# Shaping a minibinder for TusB

The target is TusB, a subunit of a bacterial sulfurtransferase complex. Its site combines a helical face with neighboring strands and loops, approached by the third and fourth helices of an 86-residue minibinder.

Target sequence: MKTLYVVSRTPFLRKEFKTNIALADSGDAVVFIQDGVLVATRIPEDMENLIENAKNKGVKFYLLKEDLEARGLKKNWMEVVDYEGFLELLLEYERAVN

Starting binder: MSEKEKMELILKEIEKVLKEMEKGEKKGKKLLGKVVGKVIELAQKAFPGNKAIANIFKKYALKAKDDESLAKLTRARIAMARILNN

Backbone model:
Amino acid sequence: MKTLYVVSRTPFLRKEFKTNIALADSGDAVVFIQDGVLVATRIPEDMENLIENAKNKGVKFYLLKEDLEARGLKKNWMEVVDYEGFLELLLEYERAVN
Amino acid sequence: MSEKEKMELILKEIEKVLKEMEKGEKKGKKLLGKVVGKVIELAQKAFPGNKAIANIFKKYALKAKDDESLAKLTRARIAMARILNN
């Protein structure tokens, strides 16, 4: 089942996002929105292996442009989508989990 | 009524309208226009503080030409509203 995992809380304080990324598989994606875009400043040490494993499976990672801009943040290596691109993700994936 | 229940009702109504269009009935074209108008209205109500999002949904609703596209758009609106507003 093609799943979009939506991460909306800061990765520095919340453990449930680790479970979502650990469950992601080939064909899935992760999008960071709201305070989740803080991952662009630094990937927490306890998430580094989870994210690298997901990348190696082919999981795609996205940052919401509007939330980066609202916080004055620059993107990292993850792809950037705006609200229209976020809608496109919601249309492409069979379900969204947040 | 929960958001999930509202989504199911809206999707069923969209499916009924577009099934009438598959039968080739002229009423189906008129009803499609009314359903598209309703989808646009619901997007405006779901995102009252964000005209950019509402306008994106309007753009996609006006381009939709079949029941699958409108149903997917309705599911996406409900999901986006849930994610962004809760």

All structures and binding outcomes here are computed, and none has been measured. Each candidate makes replacements in the baseline, the best binder so far, and is compared with it.

## Candidate 1

Q: Binder Asn50 hydrogen-bonds to target Tyr83, and binder Tyr60 to target Glu84 and Glu88. Binder Leu73 contacts target Leu87. What does N50E + Y60F + L73F do?

A: Predicted binding is greatly reduced, and no reliable pose emerges. Removing the tyrosine hydroxyl may contribute.

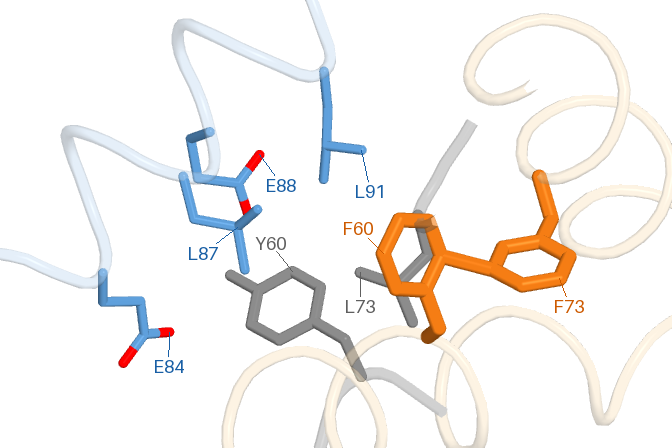
Y60F and L73F overlaid on the baseline pose near target Glu84, Leu87 and Glu88, with old side chains gray, new ones orange and target residues blue. These views use one predicted model apiece and draw its polar contacts as dashes; a bond that most other predictions lack is treated as absent in the text.

## Candidate 2

Q: Binder Phe57 and Met80 share target Leu87, while binder Leu84 makes a backbone hydrogen bond to target Gln34. How does F57Y + M80L + L84I fare?

A: The modelled interface deteriorates badly, leaving the pose uncertain. Branched leucine may fit poorly where flexible methionine sits.

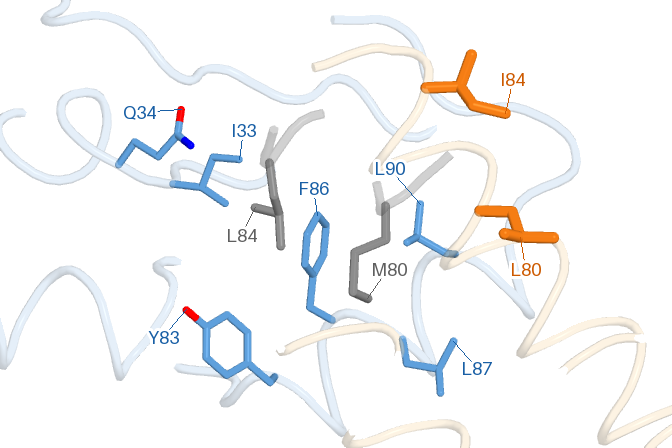
M80L and L84I overlaid near target Gln34, Phe86 and Leu87.

## Candidate 3

Q: Binder Ala79 grazes target Leu90, and binder Leu84 bonds to target Gln34. What follows from A79F + L84F?

A: Predicted binding is essentially unchanged. Phe79 reaches target Val6, Leu90, Ala96 and Asn98, and Phe84 meets target Tyr83 and Phe86. Losses elsewhere may offset this.

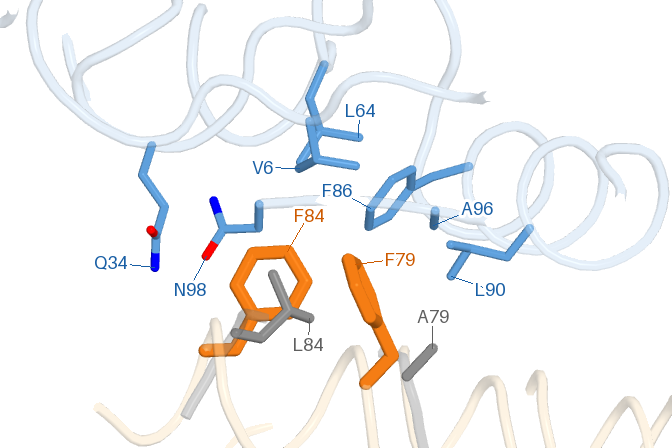
A79F and L84F with target Val6, Phe86 and Leu90.

## Candidate 4

Q: Binder Ser69 has no lasting target contact, and Ala79 little. What about S69A + A79F?

A: A large predicted loss. Phe79 meets target Val6, Phe86 and Leu90, but the pose shifts, perhaps costing binder Leu84 its bond to target Gln34.

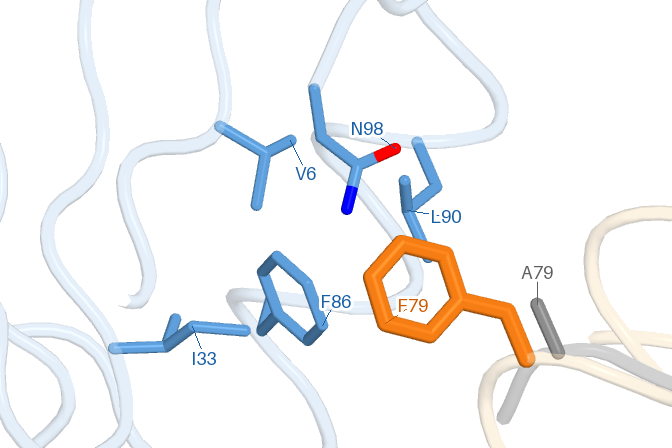
A79F in the new pose, old binder overlaid, near target Val6 and Leu90.

## Candidate 5

Q: Binder Asn50 bonds to target Tyr83, and binder Ile83 rests against target Val6, Phe86 and Asn98. What happens with N50Y + I83Q?

A: The modelled interaction gets much weaker, with no dependable placement. Polar glutamine probably suits this largely hydrophobic patch poorly.

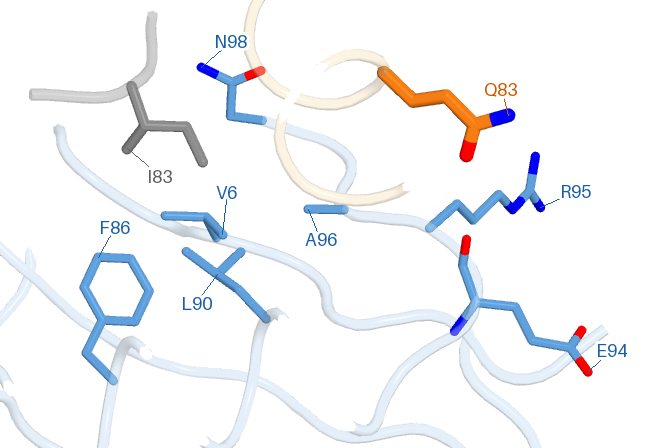
I83Q overlaid near target Val6, Phe86 and Asn98.

## Candidate 6

Q: Binder Ile53 and Ile56 cover target Tyr83, and binder Leu84 bonds to target Gln34. Where does I53L + I56Q + L84I lead?

A: To a steep predicted loss and an unresolved pose. Glutamine may cover the tyrosine ring less well.

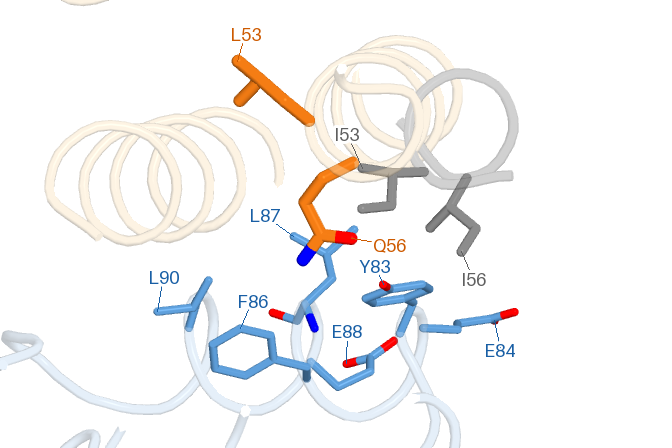
I53L and I56Q overlaid near target Tyr83 and Glu84.

## Candidate 7

Q: Binder Ile56 contacts target Tyr83 and Glu84, while binder Arg77 has no regular partner. What does I56L + R77Q bring?

A: Predicted binding is improved, and this becomes the baseline. Leu56 keeps the same partners, binder Asn50 adds packing against target Tyr83, and binder Arg82 loses its bond to target Asn98. Leucine's greater helix preference might help, but neither replacement is isolated.

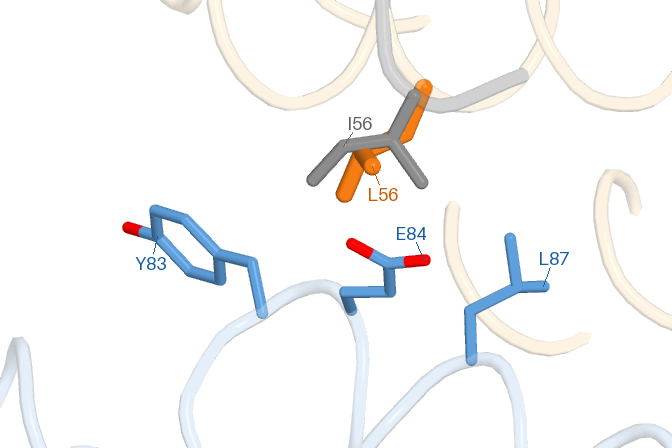
I56L with target Tyr83, Glu84 and Leu87.

## Candidate 8

Q: Binder Ala79 skims target Leu90, and binder Leu84 now only brushes target Ile33, Gln34 and Phe86. How does A79F + L84F do here?

A: Predicted binding stays level, so neither is kept. Both rings find partners, but binder Met80 loses target Leu87 and binder Ile83 loses target Phe86, suggesting a trade.

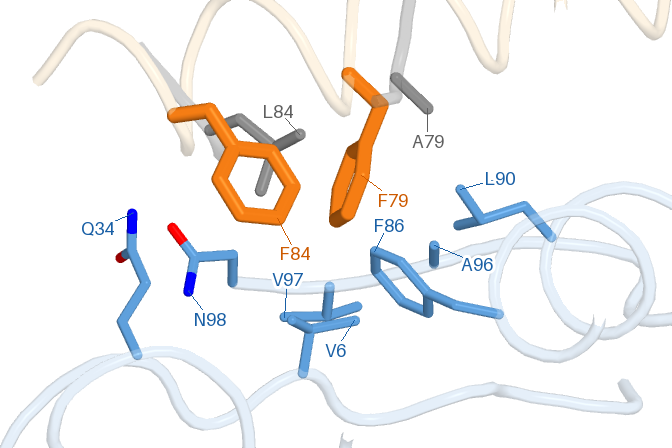
A79F and L84F with target Gln34, Leu90 and Val97.

## Candidate 9

Q: Binder Leu56, Lys72 and Leu73 contact target Tyr83, Leu91 and Leu87, respectively. What comes of L56E + K72R + L73A?

A: Predicted binding is sharply reduced, without a trustworthy pose. The new glutamate may repel target Glu84, and alanine offers less hydrophobic surface.

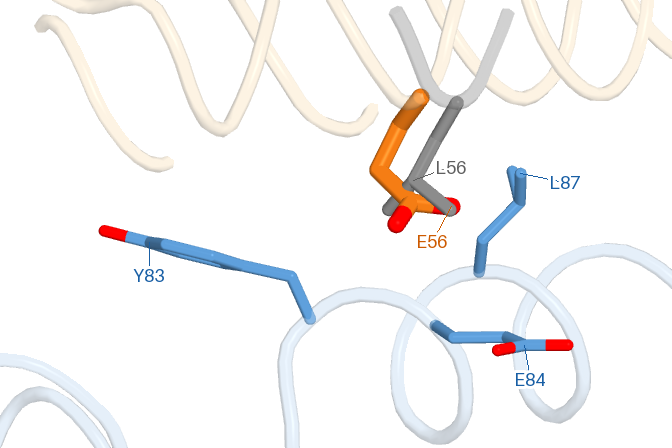
L56E near target Tyr83 and Glu84.

## Candidate 10

Q: Binder Ala76 touches target Leu91, and binder Met80 lies against target Phe86, Leu87 and Leu90. What is the effect of A76K + M80I?

A: The modelled interface deteriorates severely, and placement is unclear. A long, charged lysine plausibly fits badly among leucines.

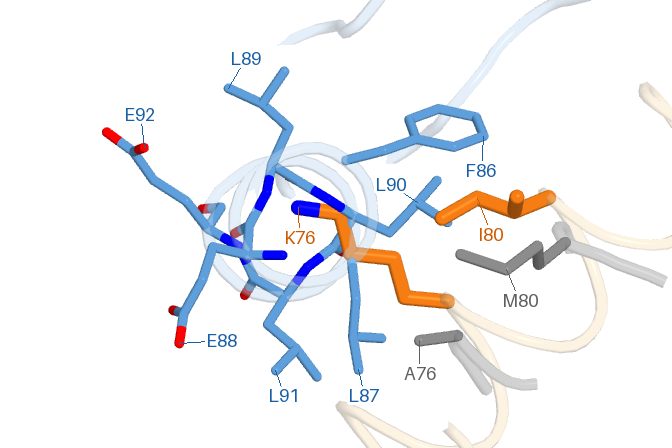
A76K and M80I overlaid near target Leu87, Leu90 and Leu91.

## Candidate 11

Q: Binder Leu56 contacts target Tyr83 and Glu84, and binder Leu73 target Leu87. How does L56R + L73W compare?

A: The modelled interaction gets far weaker. Trp73 spans target Glu84, Leu87 and Glu88, but the pose moves and binder Asn50 and Ile53 leave target Tyr83. The added bulk may displace them.

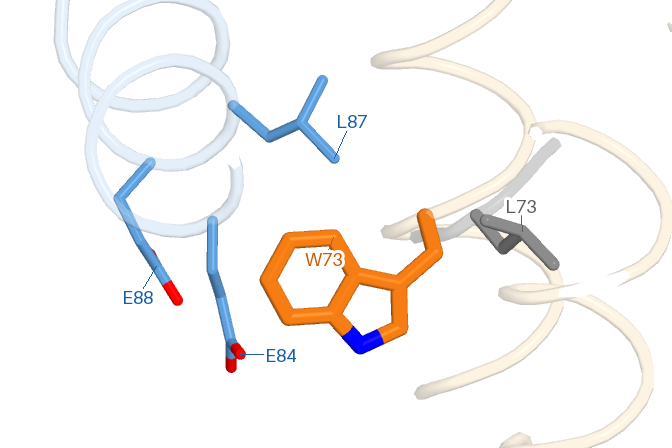
L73W in the new pose, old binder overlaid, with target Glu84, Leu87 and Glu88.

## Candidate 12

Q: Binder Leu56 covers target Tyr83, while binder Tyr60 bonds to target Glu84 and Glu88 and shares target Leu91 with binder Ala76. What does L56F + Y60F + A76G yield?

A: A heavy predicted loss. Phe56 gains target Leu87, but binder Phe57 and Leu73 lose it. Phe60 cannot make the hydroxyl's bonds, and glycine may loosen the helix.

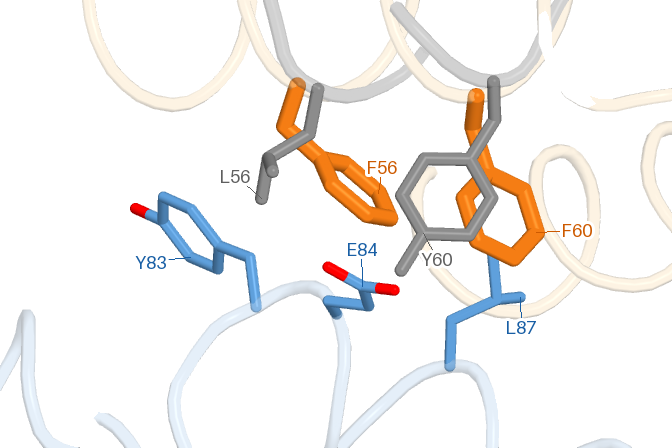
L56F and Y60F, old binder overlaid on the new pose, with target Tyr83, Glu84 and Leu87.

## Candidate 13

Q: Binder Lys6 has no stable target contact, Tyr60 bonds to the target's glutamates, and Lys72 bonds to target Leu91's backbone. What about K6E + Y60L + K72P?

A: Predicted binding is drastically reduced, with no credible pose. Proline probably disturbs the fourth helix, and leucine's side chain cannot hydrogen-bond.

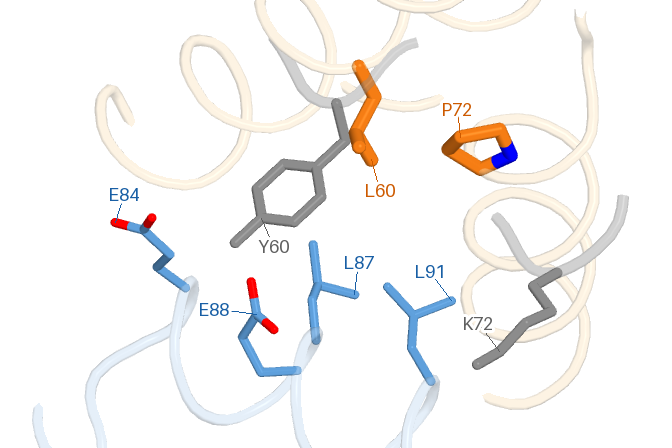
Y60L and K72P near target Glu84, Glu88 and Leu91.

## Candidate 14

Q: Binder Leu31 and Gln77 lack consistent target partners, whereas Tyr60 engages target Glu84, Leu87, Glu88 and Leu91. What results from L31S + Y60L + Q77M?

A: The modelled interaction gets weaker. Leu60 retains only target Leu87, which Met77 also reaches. Lost bonds to the glutamates are a likely cost.

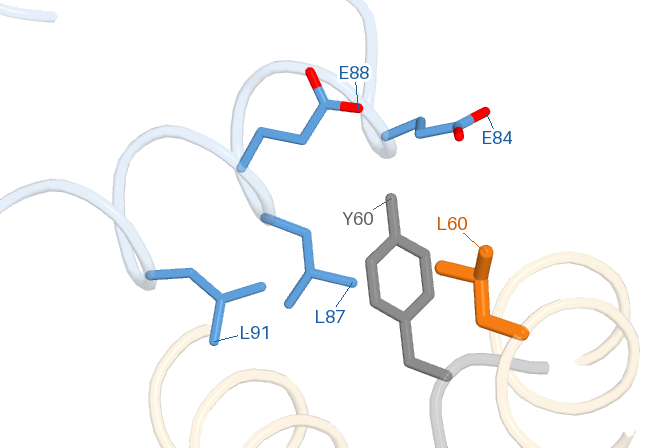
Y60L with target Glu84, Leu87, Glu88 and Leu91.

## Candidate 15

Q: Binder Ile14 and Pro48 make no sustained target contact, and Ala79 grazes target Leu90. How does I14M + P48A + A79F turn out?

A: A predicted gain, and all three enter the baseline. Phe79 contacts target Val6, Leu90, Ala96, Val97 and Asn98, and binder Ile83 gains a backbone bond to target Gln34. Filling this patch may help, but candidate 8 does likewise without a gain, so contacts alone do not explain it.

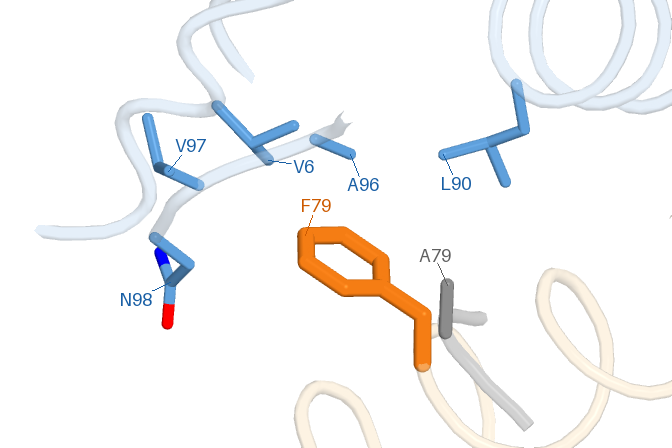
A79F with target Val6, Leu90, Ala96, Val97 and Asn98.

## Candidate 16

Q: Binder Phe57 contacts target Leu87, and binder Tyr60 bonds to target Glu84 and Glu88. What does F57L + Y60W do?

A: Predicted binding is about unchanged, and the baseline stands. Leu57 keeps its partner, while Trp60 preserves the packing and the Glu84 bond. Its ring NH probably substitutes for the hydroxyl.

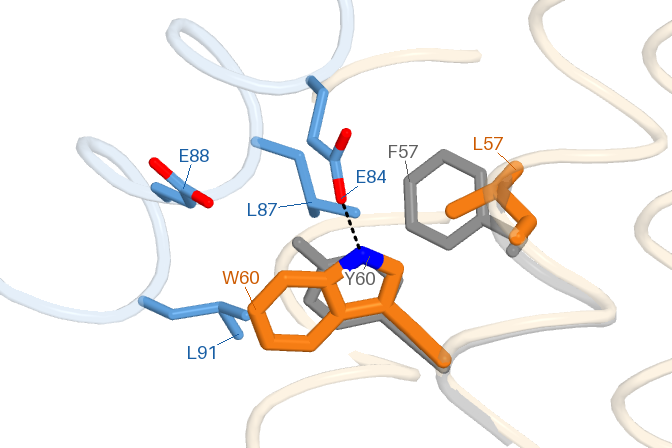
F57L and Y60W with target Glu84, Leu87, Glu88 and Leu91.

## What TusB wants from a binder

The best design is candidate 15, carrying I14M + P48A + I56L + R77Q + A79F. Its predicted binding is greatly improved over the start, and its interface is modelled with confidence.

Final binder: MSEKEKMELILKEMEKVLKEMEKGEKKGKKLLGKVVGKVIELAQKAFAGNKAIANLFKKYALKAKDDESLAKLTRAQIFMARILNN

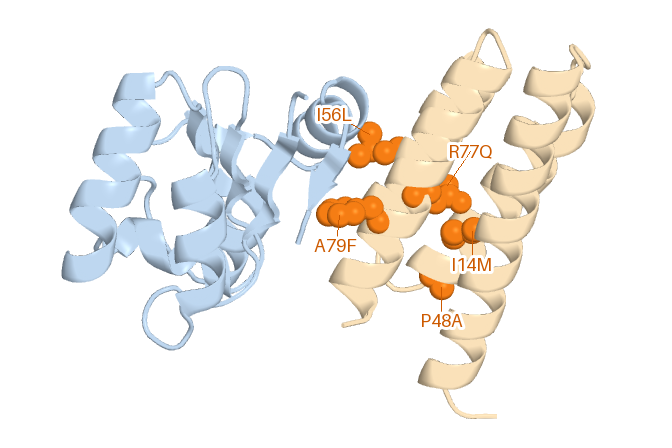
The final complex, with the target pale blue, the binder pale orange and changed side chains as orange spheres.

The predictions favor hydrophobic cover edged by polar bonds. Target Tyr83 takes binder Asn50's hydrogen bond and aliphatic packing from Ile53 and Leu56. Target Leu87 takes binder Phe57 and Leu73, with leucine apparently tolerated at 57. The target's glutamates favor a large aromatic hydrogen-bond donor at binder position 60, tyrosine or tryptophan, while binder Lys59 forms a salt bridge with target Glu84.

On the fourth helix, the predictions favor small Ala76 beside target Leu90, flexible Met80 against target Phe86, and hydrophobic Ile83 by target Val6 and Ile33. Binder Phe79 reaches the target's strands, though its outcome varies with the accompanying replacements.

They disfavor removing the donor at binder position 60, polar or charged residues at 56, 76 or 83, resizing Leu73, and proline within the fourth helix. Because every candidate combines replacements, these preferences remain inferences.